# Substitutions in a nanobody against ribosomal protein uL24

The target is the bacterial large ribosomal subunit protein uL24: MKKFKLKKKDMVLVIAGKDKGKKGEVIQLFDTTDRVLVSKINLVWKHKKPSQNEPGGREQMEAPIHVSNIMLIDPESEKPTRVKRDTLANGDRTRVSKKTGKVIL

The starting nanobody, numbered sequentially along its chain: QVKLEESGGGSVQAGGSLRLSCAASGHIGDDYAMGWFRQVPGKEREGVARIYGGSDYKWYADSVRDRFTISQDNAKNTVYLQMNSLKLEDTAIYYCTLIESPGILFDLDYAVWGQGTQVTVSS

Computed backbone of the complex, before any changes:
Amino acid sequence: MKKFKLKKKDMVLVIAGKDKGKKGEVIQLFDTTDRVLVSKINLVWKHKKPSQNEPGGREQMEAPIHVSNIMLIDPESEKPTRVKRDTLANGDRTRVSKKTGKVIL
Amino acid sequence: QVKLEESGGGSVQAGGSLRLSCAASGHIGDDYAMGWFRQVPGKEREGVARIYGGSDYKWYADSVRDRFTISQDNAKNTVYLQMNSLKLEDTAIYYCTLIESPGILFDLDYAVWGQGTQVTVSS
């Protein structure tokens, strides 16, 4: 199984779609669908119409986007990078920039 | 089932402050959002503020940005809404809500609602 290369609070760049070029933080990850919530990205209005037993309401919320539409921003270099997963000798998993070979925590 | 207990409402003069609390009872995981909606009688409920438990990301409606602050105490499963510089138009019933994953993913339902607490701002 493919493991996520992203973590909550990672900075990411949107590389495709209507929000291309925008940056945001990872809010939440959905491993089973390879989707994430990214702050201020893919904002939609959620509107539930009132019914007899449920109140209606509306709010603005980030909708999930697929991980293929974003790229991690390396916090040290502040540049977008592709990453690979690596396993340290002690068994801990880590992320490594494909461009520089440096660990991304 | 998860239940929400709201507190902290009341009456205050314009320019004053109130702090709302919402405590969740029962088991909630790390992948949730909690927050408040408010309702002026005769109008639709509107979202006020939301906080994501795992990331501490915070969203605010434009009408309250810079005046309200949402925060959480994960040890107590409680979120707080600090409402400063209150205005007459902030008068409403405030409802705490909780949404767990996967409800955040798809056609989100507001999974749990509090009973509401009145906030009244007077001149």

All structures and effects on binding described here come from computed models of the complex, not from measurements.

## Y57N + L108Q

What happens when the nanobody's Y57 in CDR2 and L108 in CDR3 both become amides? Predicted binding is sharply reduced, and the starting sequence remains the template. Y57 lies across the target's I27, S39 and E62 and hydrogen-bonds to E62, while L108 rests against target K46. The variant cannot be placed reliably. Lost nonpolar surface is a plausible cause, though either substitution could be responsible.

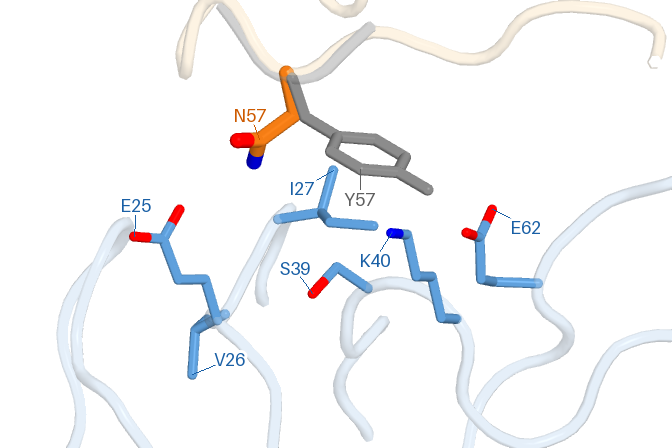
Y57N laid onto the earlier pose near target I27, S39 and E62, with the old side chain gray, the new one orange and target residues blue. Each close-up shows one of several predicted models, with close polar atoms joined by dashes; the description keeps to bonds found in a majority of the models.

## D56G + S101L

How does the nanobody fare with glycine at CDR2 position 56 and leucine at CDR3 position 101? The pair is predicted to boost binding and enters the template. D56 only grazed target K9, and glycine makes no lasting contact. S101 hardly reached target Q28, whereas the longer leucine settles against it.

Nanobody D31 also gains a hydrogen bond to Q28, although E44, I104 and F106 give up contacts. Better coverage of Q28 may explain the gain, but the two substitutions are not tested apart.

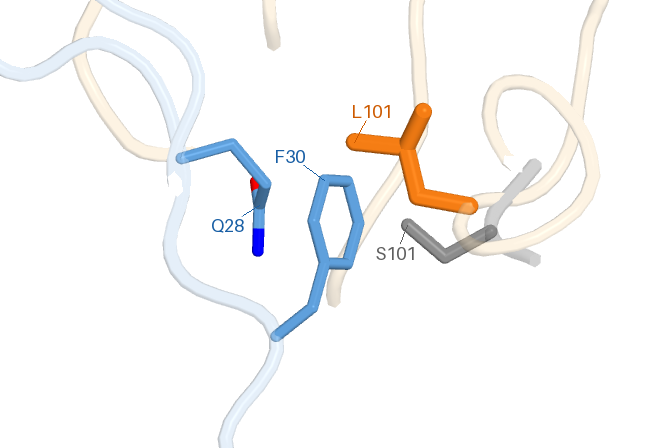
S101L beside target Q28 and F30.

## I99L + P102S

What do leucine at 99 and serine at 102 do within CDR3? The modelled interaction gets stronger, and both are carried forward. I99 had no steady partner, while L99 just brushes target M61. Serine gives up the proline's contact with target F30.

Elsewhere, nanobody F106 meets target P64, L105 leaves F30 and P64, and S55 leaves target K8. These exchanges do not clearly explain the improvement.

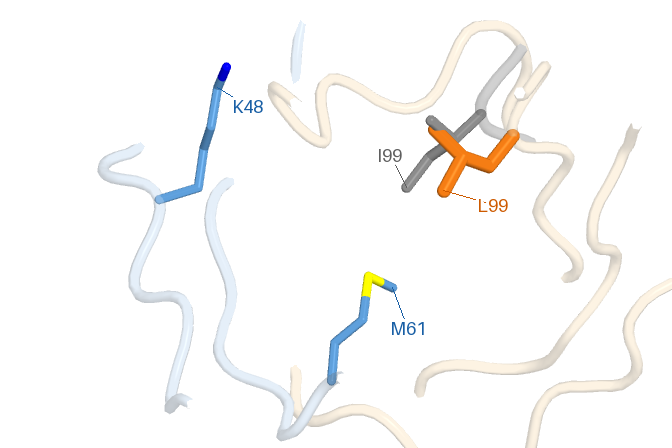
I99L near target K48 and M61.

## D31T + R50L

What follows from making D31 in CDR1 and R50 in CDR2 neutral? The calculation strongly disfavors this variant. In the template, D31 forms a salt bridge with target K8 and both touches and hydrogen-bonds to Q28. R50 pairs with target E59, hydrogen-bonds to the Q60 backbone and leans on M61. Neither replacement can form a salt bridge, which may be why no dependable binding arrangement emerges.

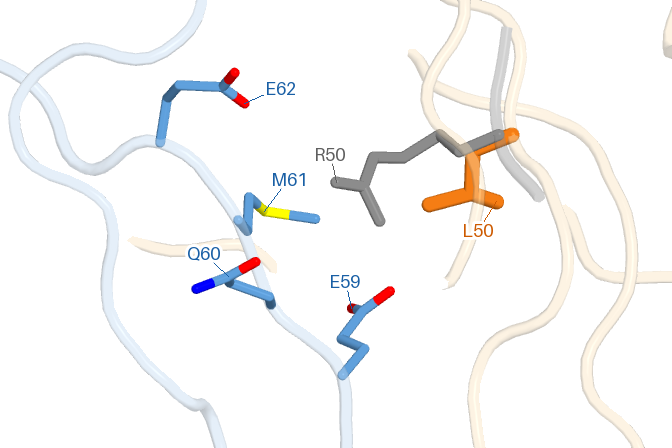
R50L laid onto the earlier pose, with target E59, Q60, M61 and E62.

## Y52F + L108A

What if the nanobody loses the hydroxyl of Y52 in CDR2 and most of the L108 side chain? Predicted affinity is lower, so the template stands. F52 keeps the tyrosine's contact with target I27 and adds L37. L108 has no steady partner in this template, and alanine only skims target K46 and K48. Nanobody L99 also closes on target M61, so the contacts offer no clear reason for the decline.

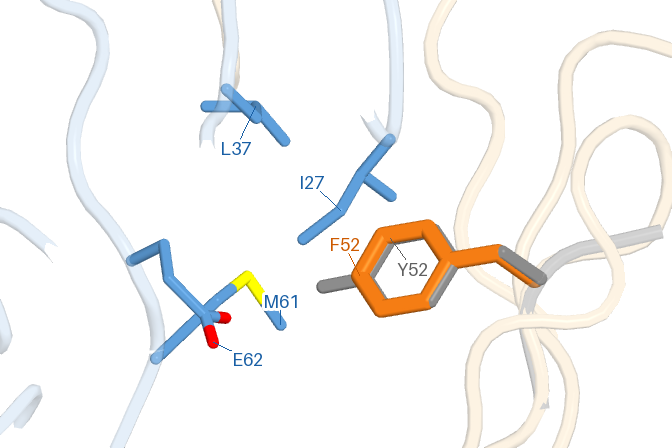
Y52F among target I27, L37, M61 and E62.

## S55N + Y110S

How does asparagine at CDR2 position 55 combine with serine at CDR3 position 110? Together they are predicted to diminish binding greatly. S55 sits against target I27 and hydrogen-bonds to its backbone, while Y110 lies along target E59 and hydrogen-bonds to it. The variant's placement is too uncertain to show new contacts. Asparagine may crowd the first site, or serine may fall short of the second.

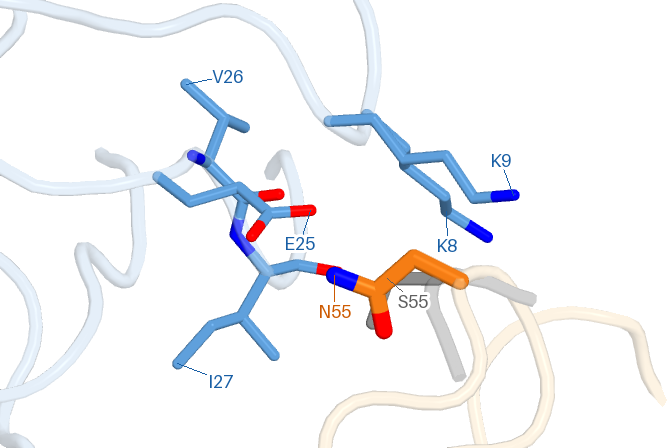
S55N laid onto the earlier pose near target K8, K9 and I27.

## R50F + W59N

What comes of phenylalanine at 50 and asparagine at 59 in CDR2? The modelled interaction gets far weaker, with no trustworthy orientation on the target. Phenylalanine cannot reproduce R50's bonds to target E59 and the Q60 backbone. Asparagine lacks the broad ring that W59 lays against Q60. Both substitutions bear on the same target strand, and either could account for the loss.

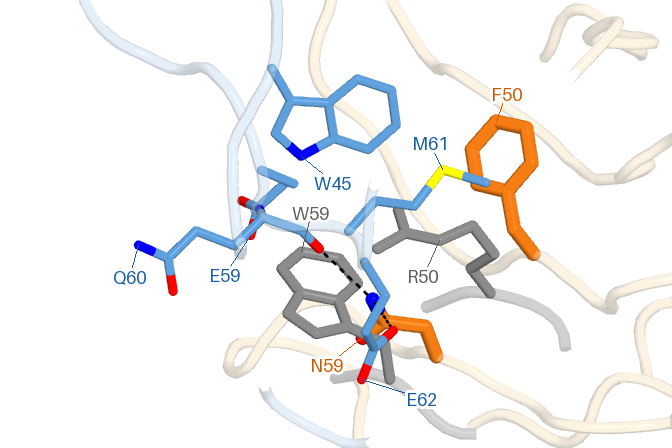
R50F and W59N beside target E59, Q60, M61 and E62.

## S55R

What does arginine alone do at nanobody position 55? Predicted binding is reduced by a wide margin. R55 keeps the serine's contact with target I27 and the hydrogen bond to its backbone, but brings a positive charge close to target K8. Repulsion, perhaps with added bulk, probably outweighs the contacts that nanobody Y52 gains with target E62 and L99 with M61.

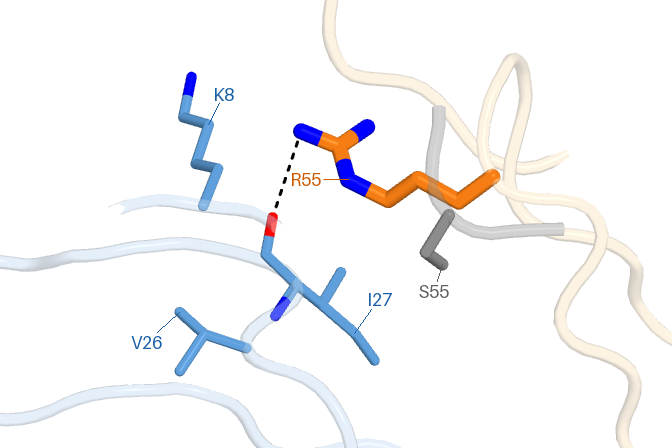
S55R near target K8, V26 and I27, with the old binder laid onto the new pose.

## Y52F + Y110F

What happens when nanobody tyrosines 52 and 110 both lose their hydroxyls? Predicted affinity is much lower. F52 again touches target I27 and L37, but F110 keeps neither the hydrogen bond to target E59 nor the ring contact. The drop exceeds that of Y52F + L108A, which suggests that the Y110 hydroxyl matters in this template, although no variant isolates it.

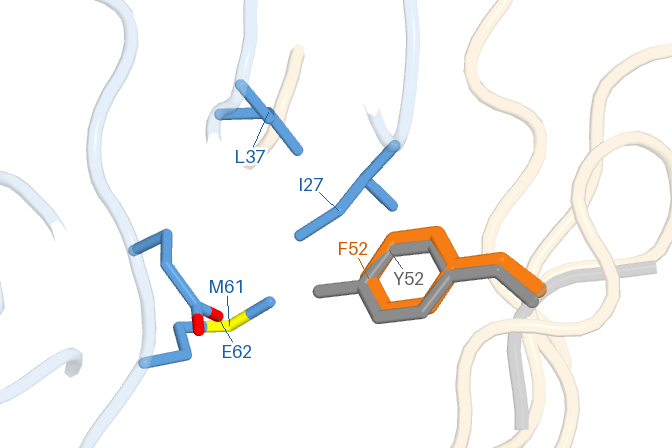
Y52F with target I27, L37, M61 and E62.

## R50W + Y52M

How does CDR2 respond to tryptophan at 50 and methionine at 52? The pair is heavily disfavored by the calculation, which finds no convincing fit. Tryptophan removes R50's charge from beside target E59, and methionine puts a flexible chain where the Y52 ring met target I27. Lost charge pairing and altered shape could both contribute.

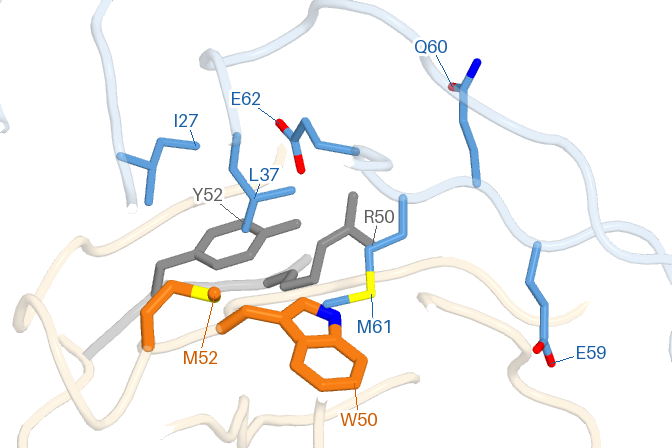
R50W and Y52M near target I27, L37, E59 and M61.

## R50W + Y110I

What if the nanobody's R50W is paired with isoleucine at 110? Predicted binding is severely reduced, and the complex is again poorly defined. R50 and Y110 both make polar bonds to target E59. Replacing them with largely nonpolar side chains probably leaves that carboxylate without good partners.

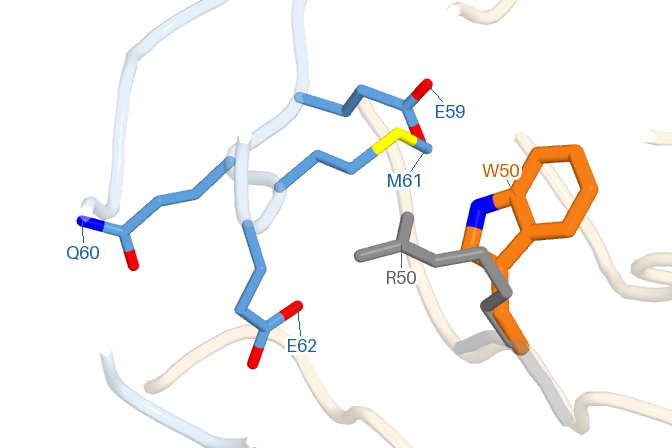
R50W laid onto the earlier pose, facing target E59, Q60, M61 and E62.

## G54P + S55G

What does a proline followed by a glycine do in CDR2? Predicted binding is essentially unchanged, and the template is kept. G54 lightly touched target K8 and K9, while proline has no steady partner. G55 trades the serine's contacts with target I27 for a backbone hydrogen bond to K9.

The nanobody shifts as well. Among other changes, its D31 loses the salt bridge to target K8 and meets F30, and its D30 backbone bonds to target Q28. Gains and losses appear to cancel.

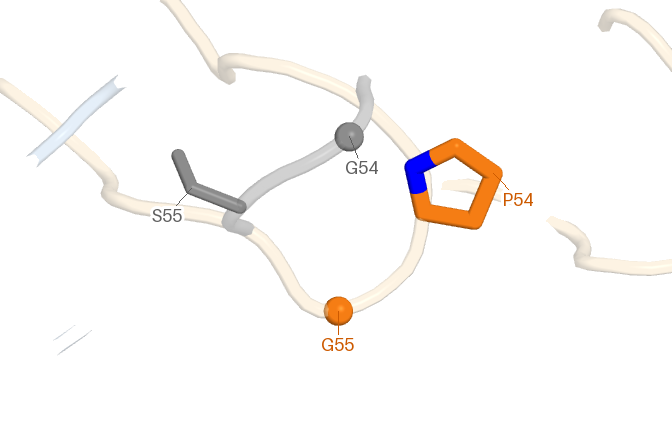
G54P and S55G, with the old binder laid onto the new pose and no target residue close enough to draw.

## G54D

How does aspartate fare at nanobody position 54? Predicted affinity stays about level, and the substitution is not adopted. Where glycine only grazed target K8, D54 rests against it and forms a salt bridge. Nanobody L99 also settles on target M61, but D109 loses its salt bridge to target K48. One charge pair may simply offset the other.

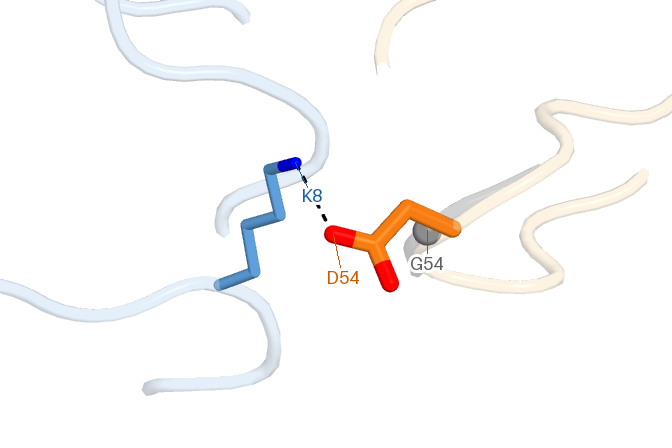
G54D beside target K8.

## A111R

What does arginine do in place of A111 in CDR3? Predicted binding is improved, and this variant becomes the template. Alanine had no lasting contact, whereas R111 reaches target E59 and forms a salt bridge, joining R50 at that acidic side chain. The added attraction is a likely reason for the gain. The nanobody's D30 backbone also hydrogen-bonds to target K8, and its framework E44 touches and hydrogen-bonds to target H47.

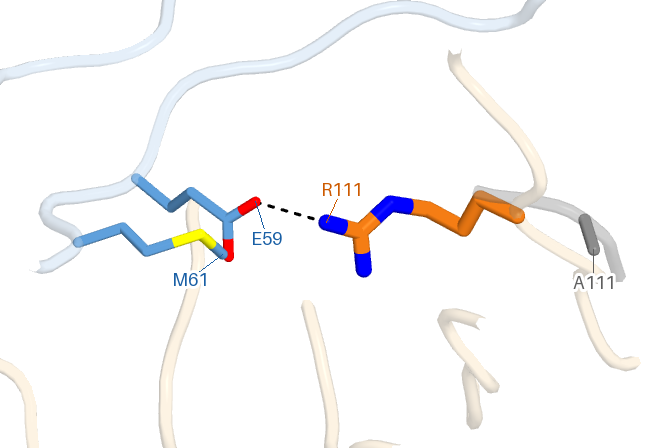
A111R with target E59 and M61.

## R50H + L101W

What results from histidine at nanobody position 50 and tryptophan at 101? This combination is predicted to diminish binding. The shorter, mostly neutral histidine still touches target M61 but loses the bonds to E59 and the Q60 backbone. W101 meets target F30 and L37 instead of the leucine's partner, Q28.

Nanobody S55 also loses its hydrogen bond to the target's I27 backbone, and Y52 bonds to target E62 as Y57 loosens there. The decline fits the other R50 replacements, though W101 may share responsibility.

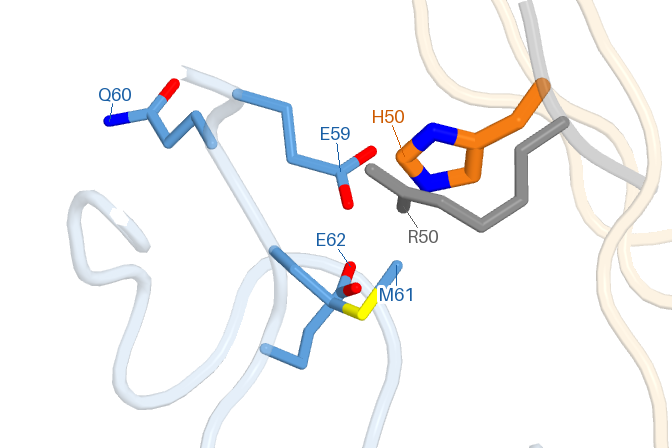
R50H beside target E59, Q60, M61 and E62.

## Y57W + R111F

What happens with tryptophan at nanobody position 57 and phenylalanine at 111? The modelled interaction gets weaker. W57 retains target I27 and S39 and reaches K40, but loses the tyrosine's hold on E62. F111 only brushes target E59, where arginine formed a salt bridge. Nanobody R50 and W59 press closer to E59, but this apparently does not make up for the missing polar bonds.

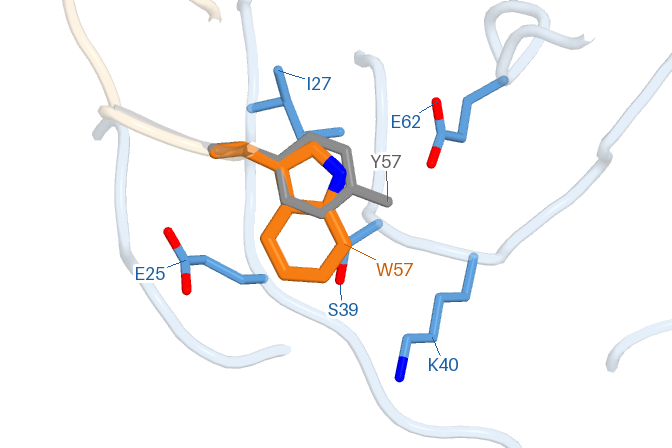
Y57W near target I27, S39, K40 and E62.

## Y57T

How does threonine, a smaller hydroxyl-bearing residue, fare at nanobody position 57? It is disfavored by the calculation and is not kept. T57 still touches target I27 and S39, but hydrogen-bonds to E25 instead of E62. Nanobody R50 and Y52 take up E62, while S55 loses its bond to the target's I27 backbone. Tyrosine's ability to span I27 and E62 may be what sets it apart from the replacements tried.

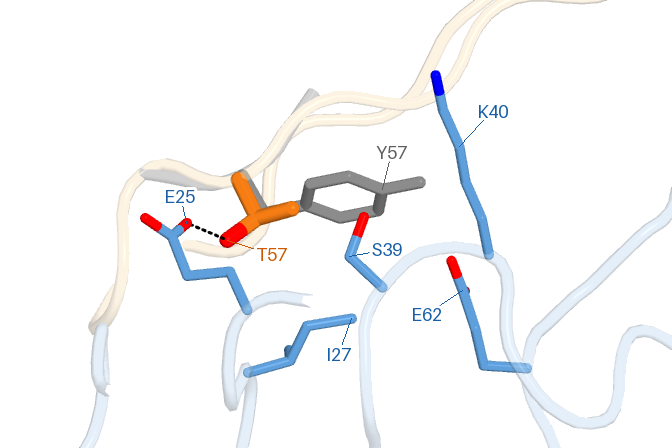
Y57T among target E25, I27, S39 and E62.

## What uL24 asks of a binder

The best design carries D56G + I99L + S101L + P102S + A111R, and its predicted binding is far better than that of the start, with a confidently modelled interface: QVKLEESGGGSVQAGGSLRLSCAASGHIGDDYAMGWFRQVPGKEREGVARIYGGSGYKWYADSVRDRFTISQDNAKNTVYLQMNSLKLEDTAIYYCTLLELSGILFDLDYRVWGQGTQVTVSS

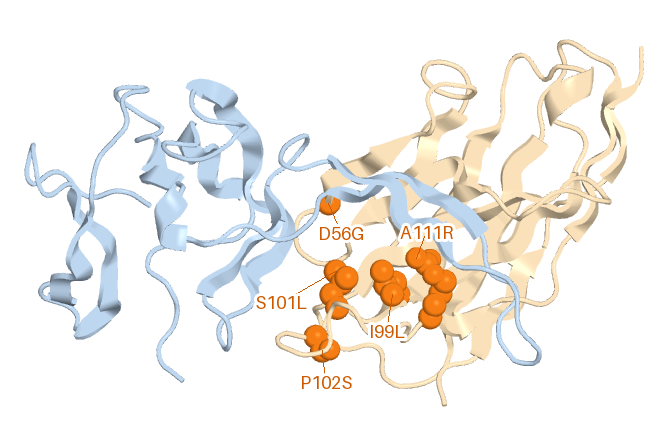
The final complex, with the target pale blue, the binder pale orange and side chains that differ from the start as orange spheres.

The predictions favor positive charge at target E59, supplied by nanobody R50 and R111. Every variant replacing either arginine is predicted to bind less well, though each carries a second substitution. Along the same target strand, the nanobody's R45 and G47 backbones pair with R58, its E44 and E46 form salt bridges with R58, and its W59 and L99 cover Q60 and M61.

Around target I27, the calculations favor tyrosine at nanobody position 57, which also bonds to E62, a retained tyrosine at 52 and a small residue at 55. At target Q28, they favor nanobody L101 alongside D31. Acidic D31 and D109 meet target K8 and K48.

The models argue against positive charge at position 55 near target K8, and against exchanging the polar partners of E59 for nonpolar ones. They also caution that a new contact or salt bridge may bring no gain when another is lost elsewhere.